The target is a DUF1566 domain-containing protein from Pseudorhodoplanes sp. Its binding site consists mainly of strands and adjoining loops, which present aromatic and aliphatic side chains among polar groups.

Target sequence: MRKNTIEIDDDITAVMRGAVRVTFDDGGAVSVYGDVPVTLHPPTNGSGEARRPGHRMEDGTIYIGTSPDTGRAFYAAGADEPRTMTWAEAILTAVKSNAHGLTGWRLPTGPELNAMFESKDKGALRGTFNETAGSLPAAWYWSSTGFSVFDVYGQRFSDGLQSSYFKLSHSSVRLVRG

Starting binder sequence: MTEAEFDKKLKEIMAEYRKLVGPEFDKVMEEYPGLSEDTALNIAGARLGKEVKEAYEKQDKLYEEFK

Backbone model:
Amino acid sequence: MRKNTIEIDDDITAVMRGAVRVTFDDGGAVSVYGDVPVTLHPPTNGSGEARRPGHRMEDGTIYIGTSPDTGRAFYAAGADEPRTMTWAEAILTAVKSNAHGLTGWRLPTGPELNAMFESKDKGALRGTFNETAGSLPAAWYWSSTGFSVFDVYGQRFSDGLQSSYFKLSHSSVRLVRG
Amino acid sequence: MTEAEFDKKLKEIMAEYRKLVGPEFDKVMEEYPGLSEDTALNIAGARLGKEVKEAYEKQDKLYEEFK
């Protein structure tokens, strides 16, 4: 599957001459004719500065990137919850959490969890996940992406394996906002 | 182990787990028709106790063997 994501770290301005057709992975397309100035802006941290995955915010949360599911920035709590738990306990923990003095916590979706895995060594994220092979179930992280009444998707952070995991098992939790 | 062997073993473990938990989950839902499915599942798991623990330990062991 072809990616349609472009990552930039500064403004890019170009003049598109003639006919340009841009297509997206969802089958959408845009056609532009003539000389069109186009400026692309990096994502910002609310002060106009570009953010990078792993940047620690003033409230102590850690920027991950753009959520694959919402298209908006999302942020991880600075640490895992202090114990492993069942999936139902993880959902309740997120709803009740006041981590960083904030509300609105949730489990990451499966795709968001994978984005966290891919960024696990960046900036303030480095060293905060359990990546130890054989540390079952603590190396497995819960997502909010359900498979059935009995299981949900999780991800093992020792090697990134994504698979279904029994809701009654115990796994690690890293809460996110956004 | 091969990916095909892993897939087969995982399906067997998942089928065993569902066969163990499913009937008790159904009983809880019948006893308390207003419960959410996740609450009913937790109650069923508590009733089954170590049998459920043994089931998810098989899953954990299988995943540890697949590298």

The binder is a 67-residue, three-helix minibinder. Helix 1 lies against target Phe150 and Phe166, helix 2 meets target Lys167 and Leu168, and helix 3 follows the target segment from Ser163 to Ser169. All structures and binding changes described here are computational predictions, not laboratory measurements. Each design is made from, and compared with, the best so far, termed the working design.

## Design 1: Q59L/E64L

Binder Gln59, in helix 3, hydrogen-bonds to the backbone of target Ser164 and Phe166 and rests against Tyr165 and Phe166. Binder Glu64 only grazes target Gly134, Leu136 and Arg156. With Q59L/E64L, the binder is predicted to bind much less avidly. No reliable complex emerges, and the pair is dropped. Leucine cannot form glutamine's side-chain hydrogen bonds, a plausible cause, although the mutations are not separated.

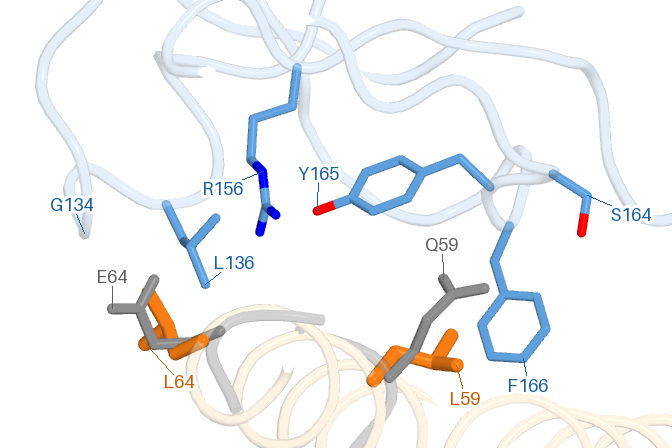
Q59L/E64L overlaid on the working design's pose, with old side chains in gray, new ones in orange and target residues, including Leu136, Ser164 and Phe166, in blue. These views use one predicted model apiece and draw its polar contacts as dashes; some don't hold up in repeat predictions, and the text doesn't count them.

## Design 2: M14L/E64D

Binder Met14, in helix 1, contacts target Asp151 and Phe166, while binder Glu64 sits at the interface rim. The prediction flags M14L/E64D for a possible affinity loss. The binding mode is uncertain, and neither mutation is kept. Branched leucine may fit less well than flexible methionine, but the shorter acid could also contribute.

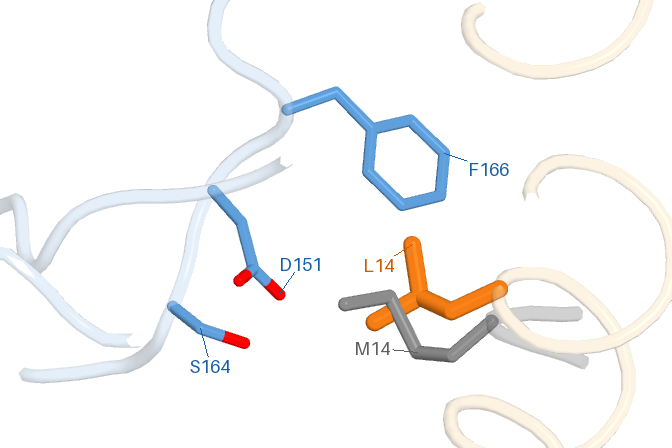
M14L overlaid on the working design's pose, beside target Asp151, Ser164 and Phe166.

## Design 3: F6Y

Binder Phe6, early in helix 1, has no persistent target contact. If F6Y is applied to the starting binder, binding is expected to go down. The variant cannot be placed reliably and is set aside. The contacts do not explain the cost of the added hydroxyl here.

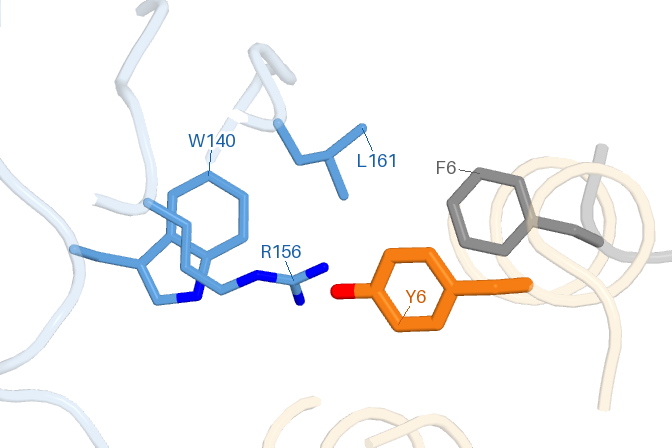
F6Y with target Trp140, Arg156 and Leu161.

## Design 4: G45Y

Binder Gly45, in helix 2, lies just within reach of target Leu168. With G45Y, modelling suggests that the binder may well bind far less avidly. No dependable pose is found, and glycine stays. There is probably too little room for an aromatic ring.

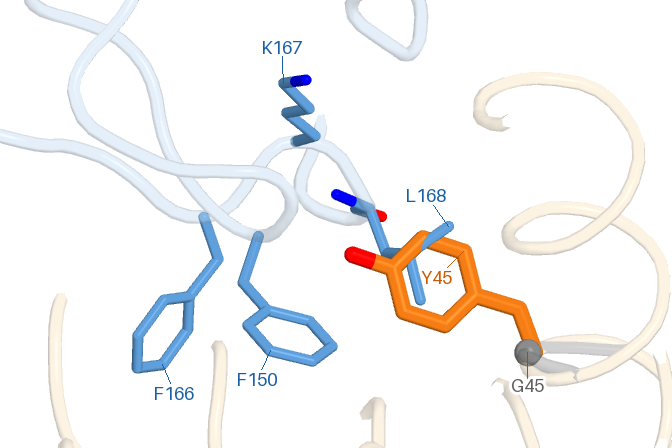
G45Y overlaid on the working design's pose, near target Phe150, Phe166 and Leu168.

## Design 5: R18K

Binder Arg18, in helix 1, lies against target Phe150. R18K is flagged for a large predicted affinity loss. Its placement is unresolved, so the starting sequence remains the working design. Lysine preserves the charge but lacks the flat guanidinium group, which may matter in this sequence context.

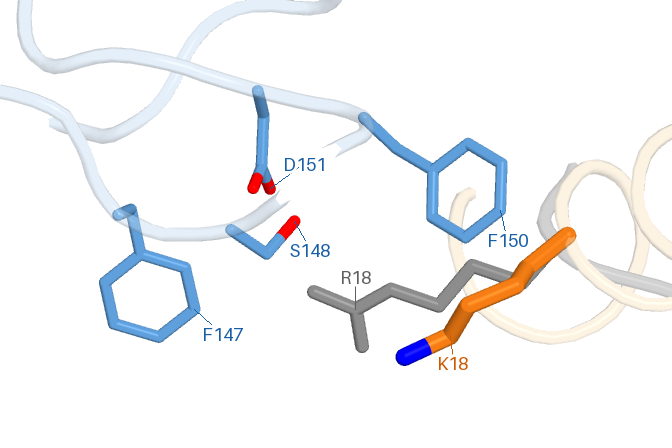
R18K overlaid on the working design's pose, beside target Phe150 and Asp151.

## Design 6: R18K/Y63H

The same mutation is now paired with one in helix 3. Binder Tyr63 contacts target Trp140, Ser163 and Tyr165, hydrogen-bonds to Ser163 and the Ser164 backbone, and makes a backbone hydrogen bond to Arg156. If R18K/Y63H is applied, binding is predicted to go up, and this becomes the working design.

Binder Lys18 still meets target Phe150. Binder His63 retains the contacts with target Trp140, Tyr165 and Arg156 but releases the serines, and binder Gln59 gains a hydrogen bond to target Ser169. Comparison with design 5 credits Y63H, at least when Lys18 is present. The smaller ring may let helix 3 settle more favorably.

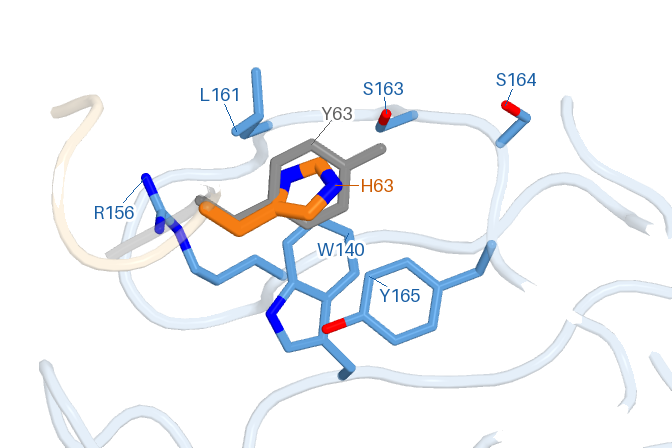
Y63H among target Trp140, Arg156, Ser163 and Tyr165.

## Design 7: L10H/Y56R

Binder Leu10, in helix 1, brushes target Ser163, and binder Tyr56, in helix 3, covers target Phe166, Leu168 and Ser169. With L10H/Y56R, the binder is expected to bind more avidly, and both mutations are carried forward. His10 now hydrogen-bonds to target Ser163, while Arg56 lies against target Ser169. Giving Ser163 a polar partner again may help, although neither mutation is tested alone.

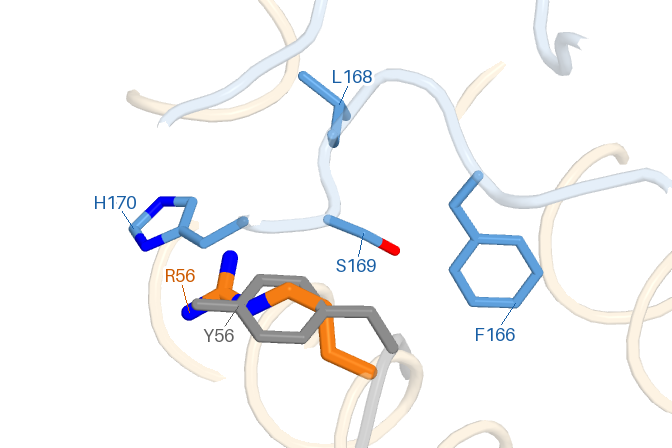
Y56R with target Phe166, Leu168, Ser169 and His170.

## Design 8: L41H/G45A

Binder Leu41, in helix 2, nestles among target Phe150, Lys167 and Leu168; binder Gly45, a turn away, skims that same leucine. The calculation flags L41H/G45A for a possible affinity loss, and the pair is discarded. His41 loses target Lys167, and Ala45 remains a marginal contact. Binder Tyr17 and Val21 part from target Leu168, and Tyr17 loses its hydrogen bond to the target Phe150 backbone, although binder Phe6 reaches target Leu161. Added polarity or crowding may disturb this hydrophobic cluster.

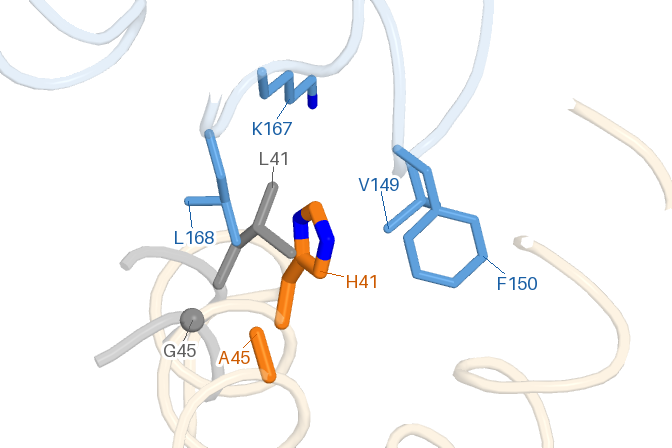
L41H/G45A with target Val149, Phe150, Lys167 and Leu168.

## Design 9: E3L/F6Y

In helix 1, binder Glu3 has no lasting target contact, and binder Phe6 now lightly touches target Leu161. If E3L/F6Y is applied, computed binding goes up, and both mutations join the working design. Leu3 stays out of the interface, whereas Tyr6 hydrogen-bonds to target Ser163. That bond is a plausible benefit, but given design 3, it would depend on Leu3 or on the mutations adopted since.

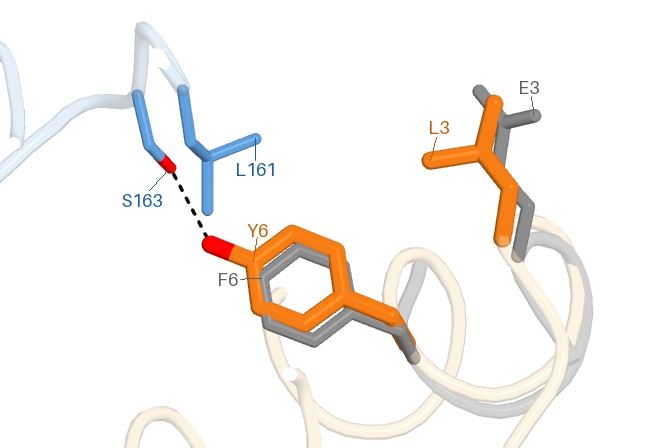
E3L/F6Y with target Leu161 and Ser163.

## Design 10: L41F/R56Q

Binder Leu41 contacts target Phe150, Lys167 and Leu168. Binder Arg56 rests on target Ser169 and now hydrogen-bonds to the Leu168 backbone. With L41F/R56Q, the binder is predicted to bind much less avidly, so the working design stands. Phe41 additionally reaches target Val149, and Gln56 keeps the backbone bond while leaning on target Phe166. However, binder Tyr17 loses target Leu168, and binder Phe25 loses target Phe150. The larger ring may displace these neighbors, though the lost charge could also matter.

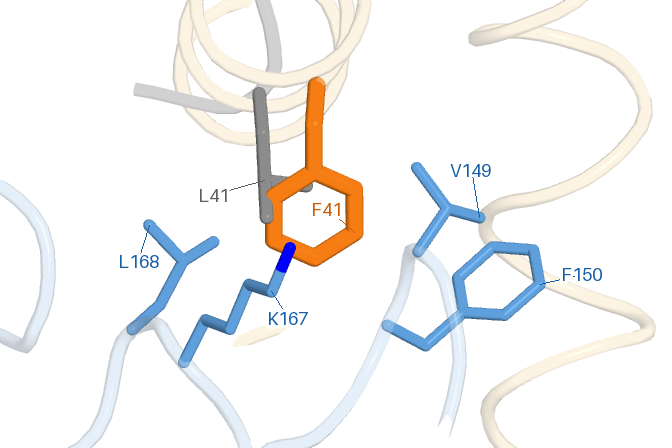
L41F among target Val149, Phe150, Lys167 and Leu168.

## Design 11: E37R/L41F

In helix 2, binder Glu37 abuts target Val149, next to the cluster around binder Leu41. E37R/L41F is flagged for a large loss of predicted affinity. It yields no trustworthy pose and is not retained. Phe41 is shared with design 10, which suggests excess bulk without isolating it from the charge reversal.

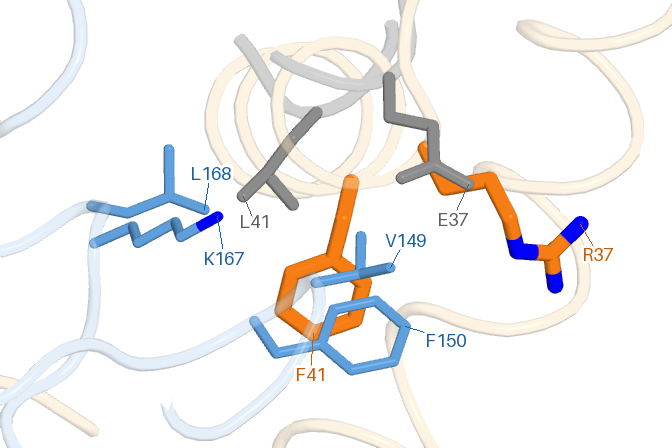
E37R/L41F overlaid on the working design's pose, with target Val149, Phe150, Lys167 and Leu168.

## Design 12: H63W

Binder His63 sits against target Trp140 and Tyr165 and makes a backbone hydrogen bond to Arg156. If H63W is applied, binding is expected to fall sharply. The complex is poorly defined, and histidine is retained. Both tyrosine and histidine can be accommodated here, so tryptophan's fused rings are probably too large.

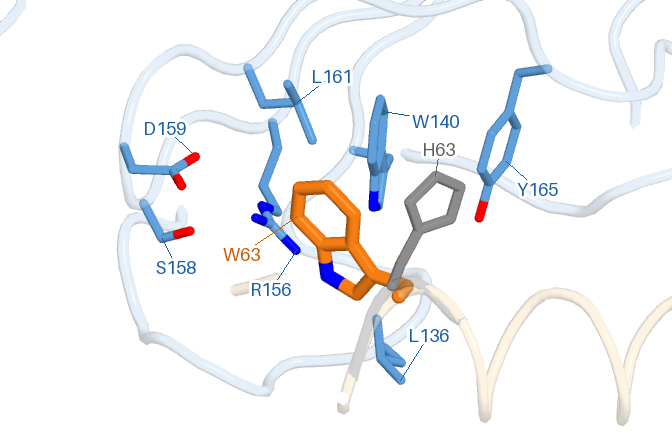
H63W overlaid on the working design's pose, near target Trp140, Arg156 and Tyr165.

## Design 13: R56Y/Q59K

Binder Arg56 bonds to the target Leu168 backbone. Binder Gln59 lies on target Tyr165 and Phe166, hydrogen-bonding to the Phe166 backbone and Ser169. With R56Y/Q59K, modelling indicates that the binder may well bind far less avidly. No reliable arrangement is found, and both mutations are dropped. Because earlier working designs tolerate Tyr56, suspicion falls on Lys59, whose side chain cannot accept hydrogen bonds, but the reversion may share the cost.

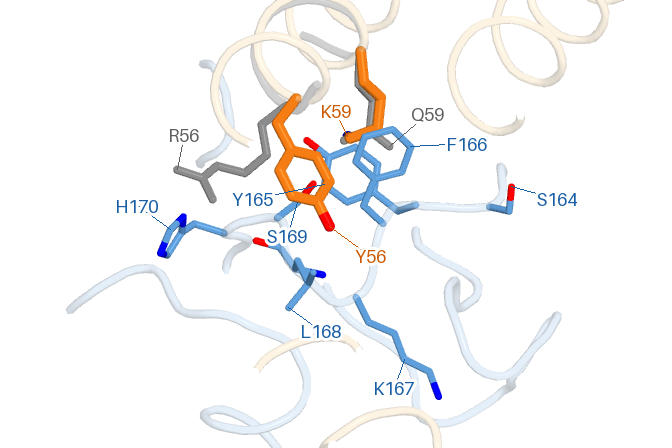
R56Y/Q59K overlaid on the working design's pose, along target Tyr165, Phe166, Leu168 and Ser169.

## Design 14: R56Q/Q59W

Binder Arg56 and Gln59, partners of the target backbone at Leu168 and Phe166, are replaced again. The prediction flags R56Q/Q59W for a possible affinity loss, leaving the working design unchanged. Gln56 hydrogen-bonds to target Tyr165 and Ser169. Trp59 contacts target Trp140, Tyr165 and Phe166 and bonds to the Ser164 backbone. Meanwhile, binder Ile13 loses target Phe166 and binder Tyr17 loses target Phe150, suggesting that the new helix 3 contacts come at the expense of helix 1.

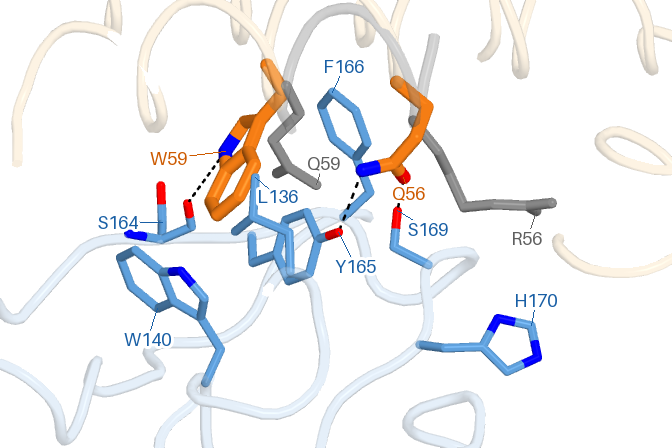
R56Q/Q59W with target Trp140, Tyr165, Phe166 and Ser169.

## Design 15: E64I

Binder Glu64, late in helix 3, makes only glancing contact with target Gly134 and Leu136. If E64I is applied, binding is predicted to go up, and the mutation enters the working design. Ile64 packs against target Leu136. A nonpolar side chain probably suits this loop leucine better than a carboxylate does.

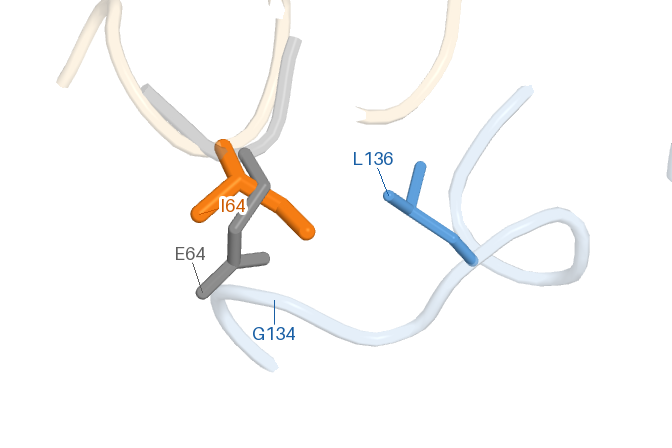
E64I beside target Gly134 and Leu136.

## Design 16: G22W/V52T

Binder Gly22, in helix 1, grazes target Phe150, and binder Val52, in helix 3, contacts target Leu168. With G22W/V52T, the binder is expected to bind much less avidly, and neither mutation is kept. Trp22 lies on target Phe150 and Thr52 still meets target Leu168. However, binder Tyr17 loses its packing and hydrogen bond with Phe150, and binder His10 its bond to target Ser163. Tryptophan may compete with Tyr17, or threonine may be too polar for its surroundings.

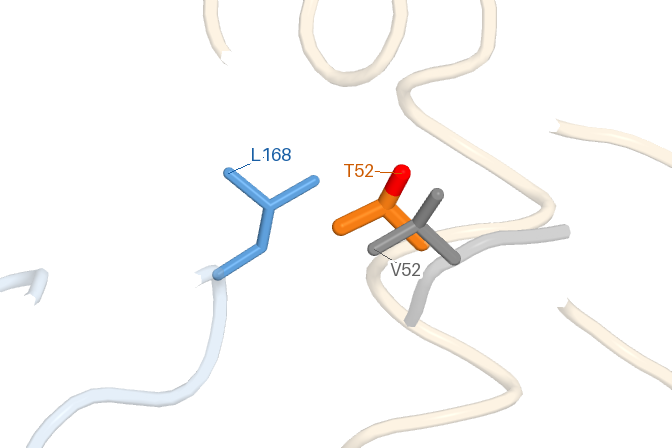
V52T beside target Leu168.

## Design 17: Y6M/F66Y

Binder Tyr6 touches target Leu161 and hydrogen-bonds to Ser163. Binder Phe66, in the terminal loop, also touches target Leu161 and makes a backbone bond to Arg156. Y6M/F66Y is flagged for a large computed affinity loss and is set aside. Tyr66 preserves the existing contacts, but Met6 loses the hydrogen bond and scarcely reaches target Leu161. Binder His10 rearranges at target Ser164, while target Tyr165 loses binder His63 and gains a bond with binder Asp60. Removing Tyr6 is the likelier cause, though it is not isolated.

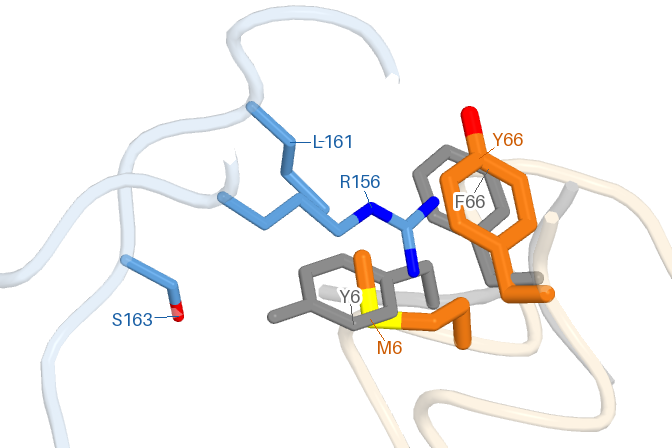
Y6M/F66Y with target Arg156, Leu161 and Ser163.

## Design 18: Y32F/E37D

Binder Tyr32 occupies a loop without consistent target contact, and binder Glu37 adjoins target Val149. If Y32F/E37D is applied, predicted binding stays about flat, and the working design is unchanged. Phe32 remains outside the interface and Asp37 still meets target Val149, as might be expected of conservative replacements.

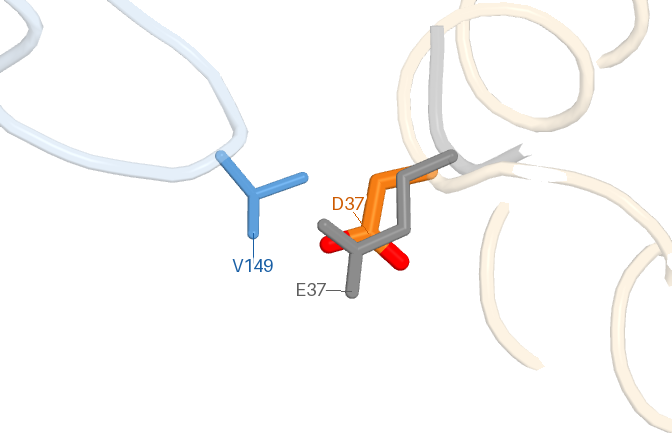
E37D beside target Val149.

## Final design and interface preferences

The best binder is design 15, which carries E3L/F6Y/L10H/R18K/Y56R/Y63H/E64I. Its interface is modelled with confidence, and its predicted binding is far better than that of the starting binder.

Final binder sequence: MTLAEYDKKHKEIMAEYKKLVGPEFDKVMEEYPGLSEDTALNIAGARLGKEVKEAREKQDKLHIEFK

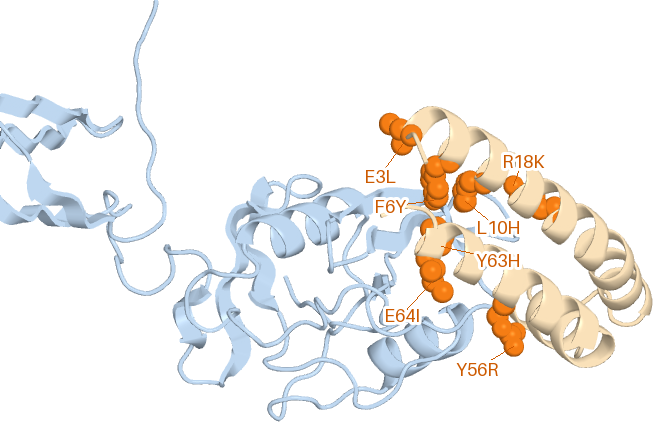
The whole final complex, with the target in pale blue, the binder in pale orange and side chains that differ from the start as orange spheres.

The predictions favor close hydrophobic packing over target Phe150, Phe166 and Leu168, supplied by binder Ile13, Met14, Tyr17, Val21, Phe25, Leu41, Val52 and Ala55. Salt bridges flank this patch, from binder Lys18 to target Asp151 and from binder Asp38 to target Lys167.

Along the target segment from Ser163 to Ser169, they favor side chains that hydrogen-bond to serine hydroxyls and exposed backbone, as binder Tyr6, His10, Arg56 and Gln59 do. A compact ring at binder position 63 suits target Trp140 and Tyr165, isoleucine at 64 suits target Leu136, and binder Phe66 engages target Arg156 and Leu161.

The predictions disfavor large rings such as tyrosine at binder position 45 and tryptophan at 63. On the weaker evidence of paired mutations, they also disfavor replacing binder Leu41 or Gln59, or adding contacts that pull binder Tyr17 off the target. As R18K and F6Y show, a mutation disfavored alone can still belong to a favored combination.